# Reading a response regulator surface with a nanobody

A phenylalanine juts from a helix of our target, a response regulatory domain-containing protein from Alphaproteobacteria. Leucines lie to one side of it and a row of acidic residues to the other. The structures and binding outcomes described here are all predictions, with no laboratory measurement behind them.

Target: MPKTIMLVEDELLVAFDVQDIIEAQGFSVDGPYISVKDAVAAVTAQLPSCAVLDVRLQDGEVFPAADLLEKAGVPIIFHSGHADASDLKRRYSKAAVCEKPCSPAALRDTILELLAE

Starting nanobody: AVQLQASGGGFVQPGGSLRLSCAASGFSVSDANMGWFRQAPGKEREFVSYITRITGNTYYEDSVKGRFTISRDNSKNTVYLQMNSLRAEDTATYYCAARARIYSSSGDYYFIYWGQGTQVTVSS

Here is the predicted structure of the unmutated complex.
Amino acid sequence: MPKTIMLVEDELLVAFDVQDIIEAQGFSVDGPYISVKDAVAAVTAQLPSCAVLDVRLQDGEVFPAADLLEKAGVPIIFHSGHADASDLKRRYSKAAVCEKPCSPAALRDTILELLAE
Amino acid sequence: AVQLQASGGGFVQPGGSLRLSCAASGFSVSDANMGWFRQAPGKEREFVSYITRITGNTYYEDSVKGRFTISRDNSKNTVYLQMNSLRAEDTATYYCAARARIYSSSGDYYFIYWGQGTQVTVSS
């Protein structure tokens, strides 16, 4: 069974591009989820091996889902703007932050590093 | 220089078919995520279809699923949009686009490029 990476992203082409990167590494994608509500439901139903989360979604910020993932010990990668990075690391000390604009190579390497831990 | 040349538009009756072509130069379509977008007069440009670089996954706007098919021919450096069961609401200028990578000695990065549009008119 391939490891599953949760993806939460409401910008369509970004979600397709990230899914392409994830699947090229041999992982499965859970998502993409475009809302906080759906992300929370997905975490509650089944835990992924790792999650790639956009911070701001149409129905709010992703933190309810991120809190559940952190409590469950699931590694998190935030795809966020520069101004958010230090606050995210403070709140989620084990999370990685891939600051926008995040290259495909940087995202791939971050996923692989977190899953190797 | 990077160029995208969209072609294959025309006049067609409802229920008919067209195949649009997007010939790329200055980069390989196998190195880019490729897409089709459309714009009707007085409306915003909207997503139609997308094919990704690495896995070749395809994506479609809900209103075109089952009727339109995106494909890529690397030997001709061309992306196609096969449009079947055309409806009046498909009338628009169709644009192809690429999210192409540029390799450098220190890494890679993305651009988005737009082609010239080709007109599709569906009318009785």

Residues are numbered sequentially along each chain, not by an antibody scheme. At the start, the binder's F47, Y50, T52 and Y59 surround that phenylalanine, F16. Binder N33, Y50 and R99 engage target D17, while T52, I54 and T55 meet target D20. Each variant is built on the best design so far, the baseline, and compared with it.

1. What does N57R do in the binder's CDR2 loop? Prediction: binding improves in the model, and this variant becomes the baseline. The asparagine hydrogen-bonds to target E23, whereas arginine forms a salt bridge with it and lies against target Q19. Binder Y59 also gains a hydrogen bond to Q19. A long, positive side chain plausibly suits this acidic end of the helix.

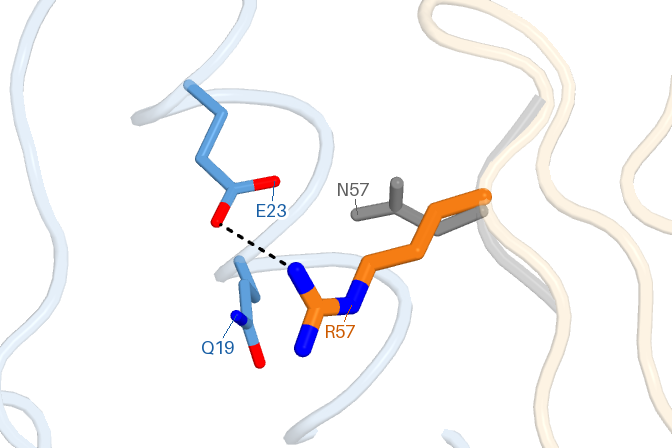
N57R beside target Q19 and E23, with the old side chain gray, the new one orange and target residues blue. Here and below, any dashes link polar atoms that lie close in one sampled model; the text goes by what most predictions agree on, which may be fewer bonds.

2. How does F111E fare in CDR3? Prediction: modelled binding is about the same, so the baseline stands. Neither side chain touches the target consistently. Neighbouring binder Y110 loses its contact with target D17, at no apparent cost.

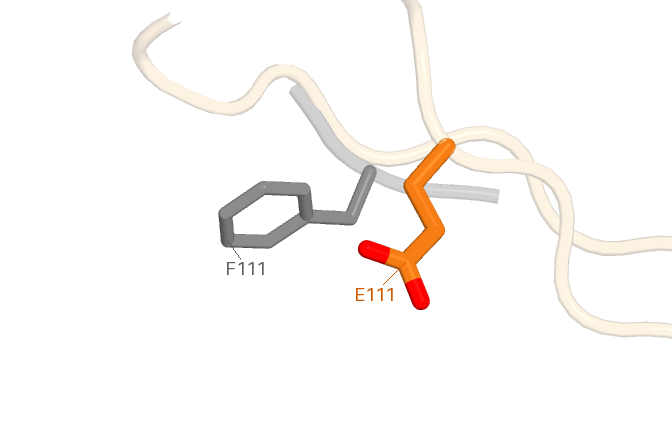
The F111E swap, with no target residue near enough to draw.

3. What about T52N in CDR2? Prediction: the variant is far less likely to bind, by the model, and T52 stays. Threonine sits against target D20 and hydrogen-bonds to it. Asparagine can also donate hydrogen bonds, but this variant cannot be placed reliably on the target, so shape may matter as much as polarity.

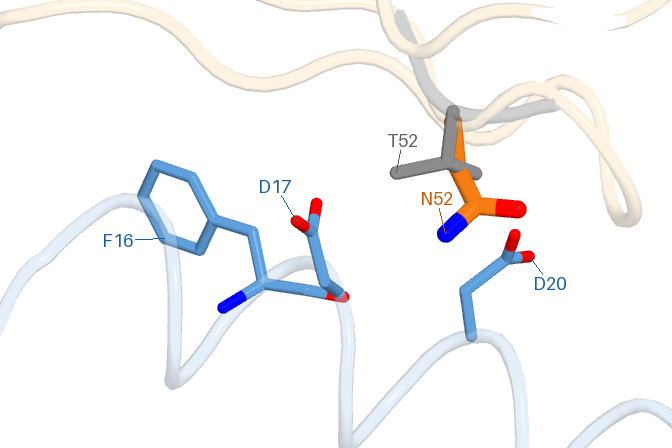
T52N overlaid on the earlier design's pose, with target F16, D17 and D20.

4. And T52R, at the same position? Prediction: the swap is expected to impair binding severely and is dropped. Arginine could in principle pair with target D20, yet no dependable complex emerges. Both replacements are larger than threonine, which suggests that space is tight here.

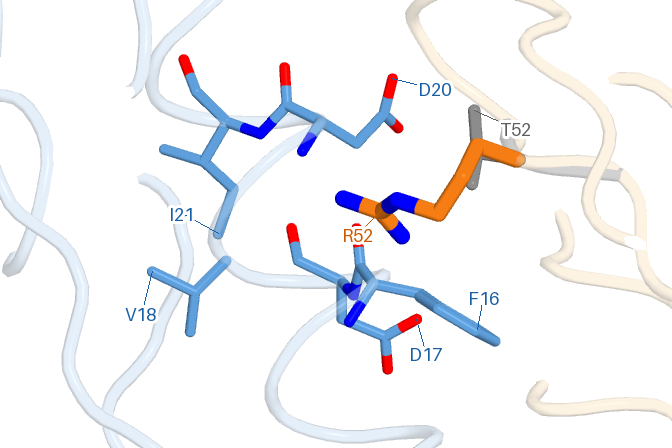
T52R overlaid on the earlier design's pose, with target F16, D17, V18, D20 and I21.

5. What follows from Y59L in CDR2? Prediction: computed binding is much poorer, and the tyrosine remains. Y59 rests on target F16 and hydrogen-bonds to Q19, while leucine touches target F16 and L12. The nanobody shifts, losing the contact of its F37 with target L13 and the backbone hydrogen bond from its R53 to target D20.

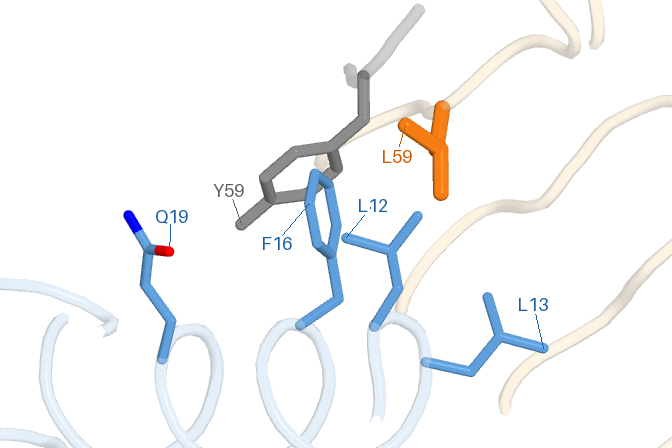
Y59L with target L12, L13, F16 and Q19.

6. What does R101L do in CDR3? Prediction: this variant is more likely to bind, by the model, and becomes the baseline. Arginine has no stable partner on the target, whereas leucine settles against target P104. Proline's ring offers a nonpolar surface, which probably explains the gain.

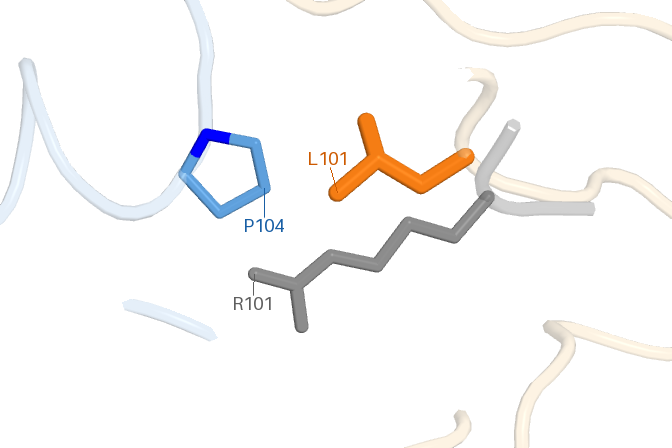
R101L with target P104.

7. How does Y59N compare? Prediction: expected binding is essentially unchanged, and the swap is not kept. Asparagine still touches target F16 but lacks the hydrogen bond to Q19. Losing that bond or the aromatic ring therefore seems insufficient to explain the leucine result.

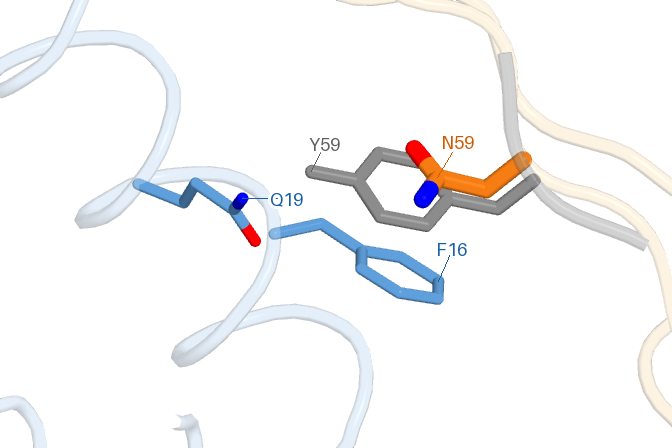
Y59N with target F16 and Q19.

8. What happens with T55Y in CDR2? Prediction: the model makes binding far less likely, so T55 stays. Threonine hydrogen-bonds to target D20 through both backbone and side chain, and nestles against target E23 and A24. The tyrosine variant has no trustworthy placement, perhaps because its ring cannot fit this close approach.

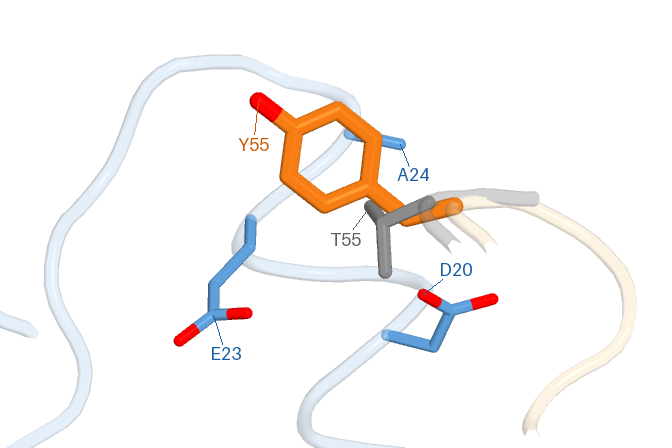
T55Y with target D20, E23 and A24.

9. What about R99A in CDR3? Prediction: modelled binding is greatly impaired, and the arginine is retained. Alanine still touches target L13 but cannot make the salt bridge to target D17, and binder Y50 loses its hydrogen bond to D17 too. Binder R53 picks up a salt bridge with that aspartate, apparently a poor substitute for the original arrangement.

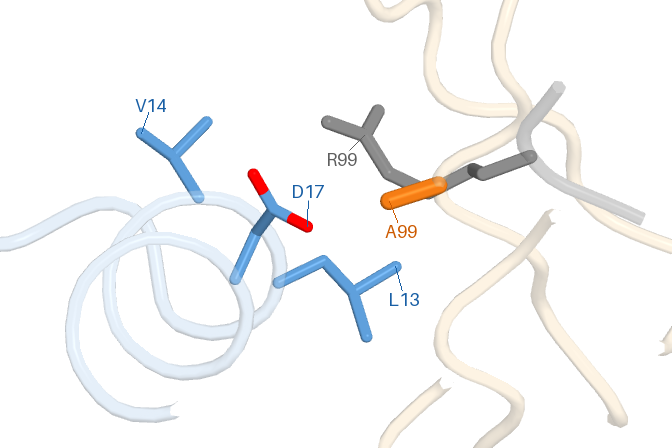
R99A with target L13, V14 and D17.

10. How does Y50R fare in CDR2? Prediction: the variant is much less likely to bind, by the model, and is set aside. Tyrosine lies against target L13 and F16 while hydrogen-bonding to D17. With arginine, the binding geometry is uncertain. A charge may be unwelcome so close to those hydrophobic residues.

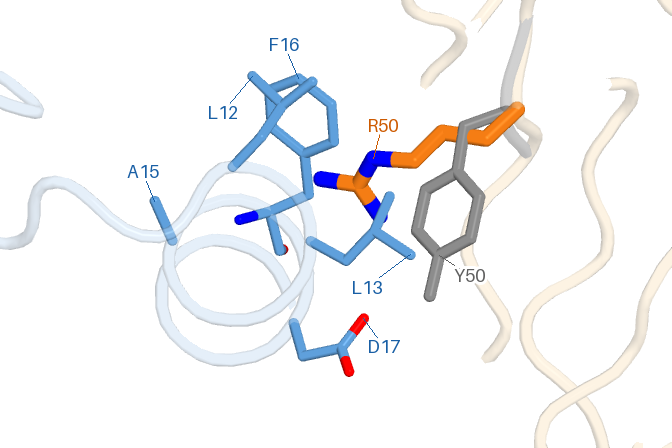
Y50R overlaid on the earlier design's pose, with target L12, L13, A15, F16 and D17.

11. What does G56S do in CDR2? Prediction: computed binding hardly moves, and the baseline keeps glycine. Both residues only graze target D20, so the added hydroxyl seems to find little to do.

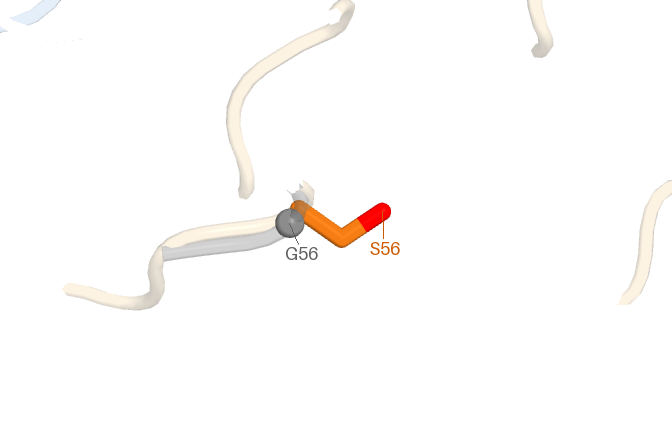
The G56S swap, with no target residue close enough to show.

12. What comes of D108Y in CDR3? Prediction: the variant is about as likely to bind as the baseline, by the model, and D108 stays. Either side chain leans on target S103. Binder Y109 loses contact with target P101, with little evident effect.

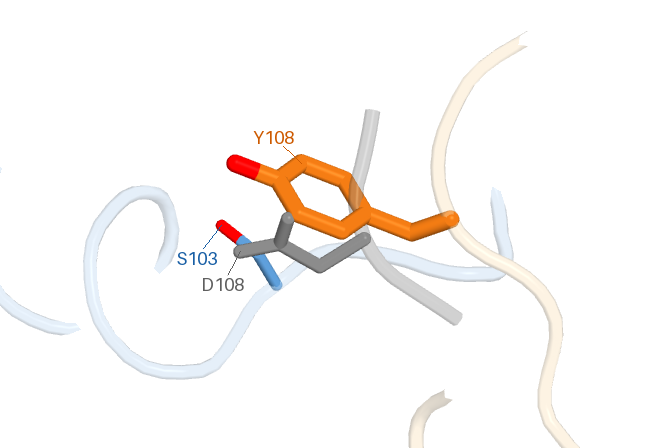
D108Y with target S103.

13. What does Y59L do now that the binder carries L101? Prediction: it is again expected to impair binding sharply and is dropped. Leucine touches target L12 and F16, and the nanobody moves, taking its F37 off target L13 and its F47 off L12 and F16. Since asparagine is tolerated on this same baseline, leucine may be drawing the binder into a less favorable hydrophobic fit.

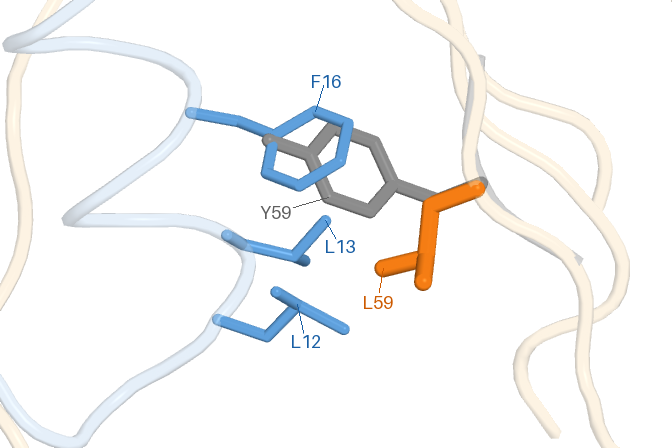
Y59L with target L12, L13 and F16, the old binder overlaid on the new pose.

14. How about Y50I? Prediction: binding suffers badly in the model, and Y50 remains. Isoleucine keeps contact with target F16 but not L13, and has no hydroxyl for D17. Binder N33 also loses its hydrogen bond to D17. Hydrophobicity alone appears insufficient here.

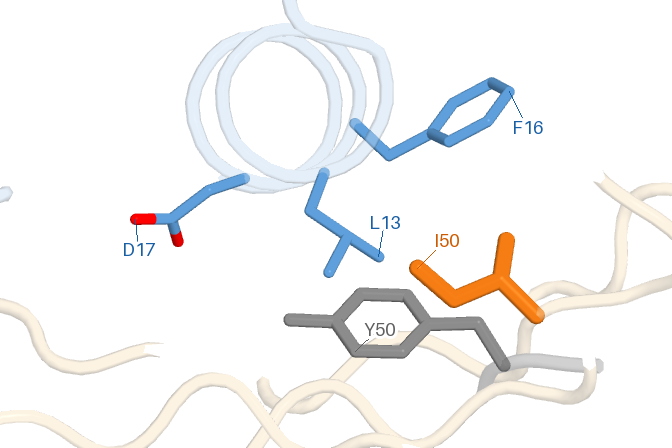
Y50I with target L13, F16 and D17.

15. And Y50Q? Prediction: this variant too is far less likely to bind, by the model, and is not kept. Glutamine touches target L13 and F16, but hydrogen-bonds to the backbone of L13 instead of to D17. Binder Y110 gains a bond to D17, while binder F47, T55 and R57 each lose packing. Together, the swaps at position 50 suggest a need for both tyrosine's ring and its well-placed hydroxyl.

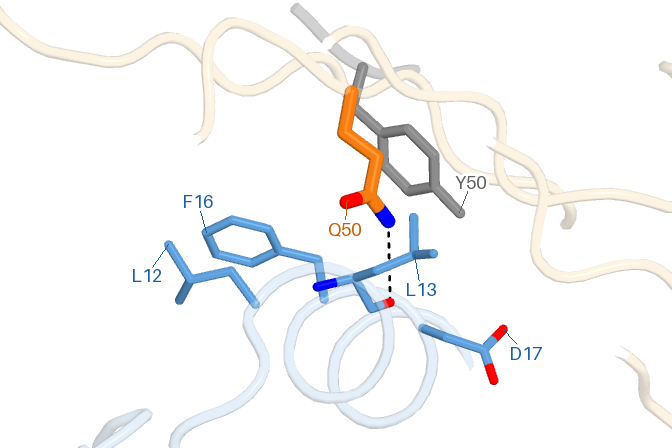
Y50Q with target L12, L13, F16 and D17.

16. What does I112L do in CDR3? Prediction: the swap is expected to improve binding greatly, and it joins the baseline. Neither residue has a lasting target contact, so direct contacts do not explain the gain. Elsewhere, binder D108 gains hydrogen bonds to target S103 and the backbone of A105, while binder R53 loses its backbone bond to target D20. Leucine may let CDR3 settle differently.

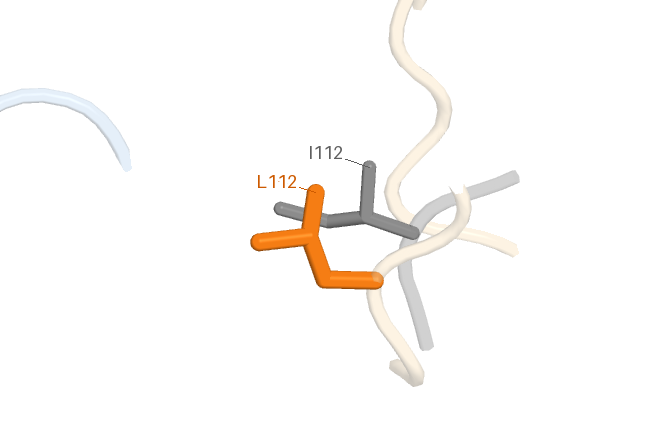
The I112L swap, with no target residue within drawing range.

17. How does D108Y fare with L112 in the binder? Prediction: modelled binding is impaired, and D108 stays. Aspartate now hydrogen-bonds to target S103 and A105, whereas tyrosine only brushes S103 and P104. The swap that is neutral in variant 12 probably costs something here because there are bonds to lose.

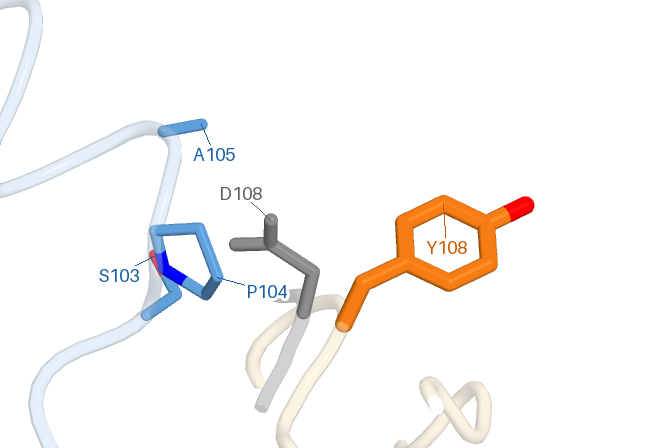
D108Y with target S103, P104 and A105.

The best design overall is variant 16, which carries N57R, R101L and I112L and is predicted to bind far better than the start.

Final nanobody: AVQLQASGGGFVQPGGSLRLSCAASGFSVSDANMGWFRQAPGKEREFVSYITRITGRTYYEDSVKGRFTISRDNSKNTVYLQMNSLRAEDTATYYCAARALIYSSSGDYYFLYWGQGTQVTVSS

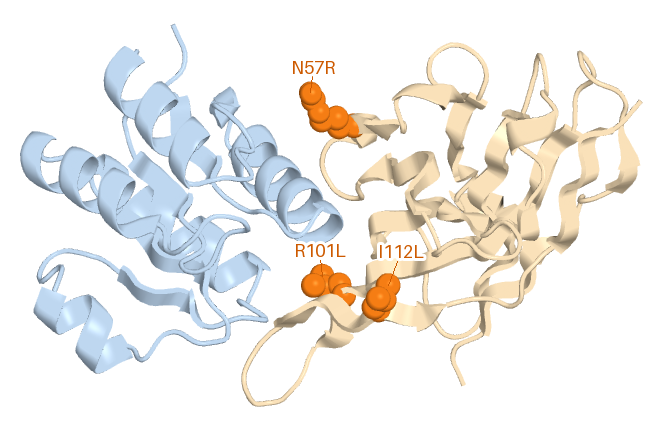
The whole final complex, with the target pale blue, the binder pale orange and side chains that differ from the start as orange spheres.

What does this target want from a binder? The predictions favor aromatic cover for target L12, L13 and F16, supplied by binder F37, F47, Y50 and Y59. They also favor partners for the acidic row: binder N33, Y50 and a positive R99 at D17, compact threonines at 52 and 55 with the I54 backbone at D20, and arginine at 57 for E23.

In CDR3, the model favors leucines at 101 and 112, although neither holds a steady target contact in the final complex. There, binder Y110 lies against target D17 and P104, and aspartate at 108 hydrogen-bonds to target S103 and A105. The predictions argue against larger side chains at binder positions 52 and 55, replacing Y50, trimming R99 to alanine, leucine at 59, and tyrosine at 108 once the aspartate's hydrogen bonds have formed.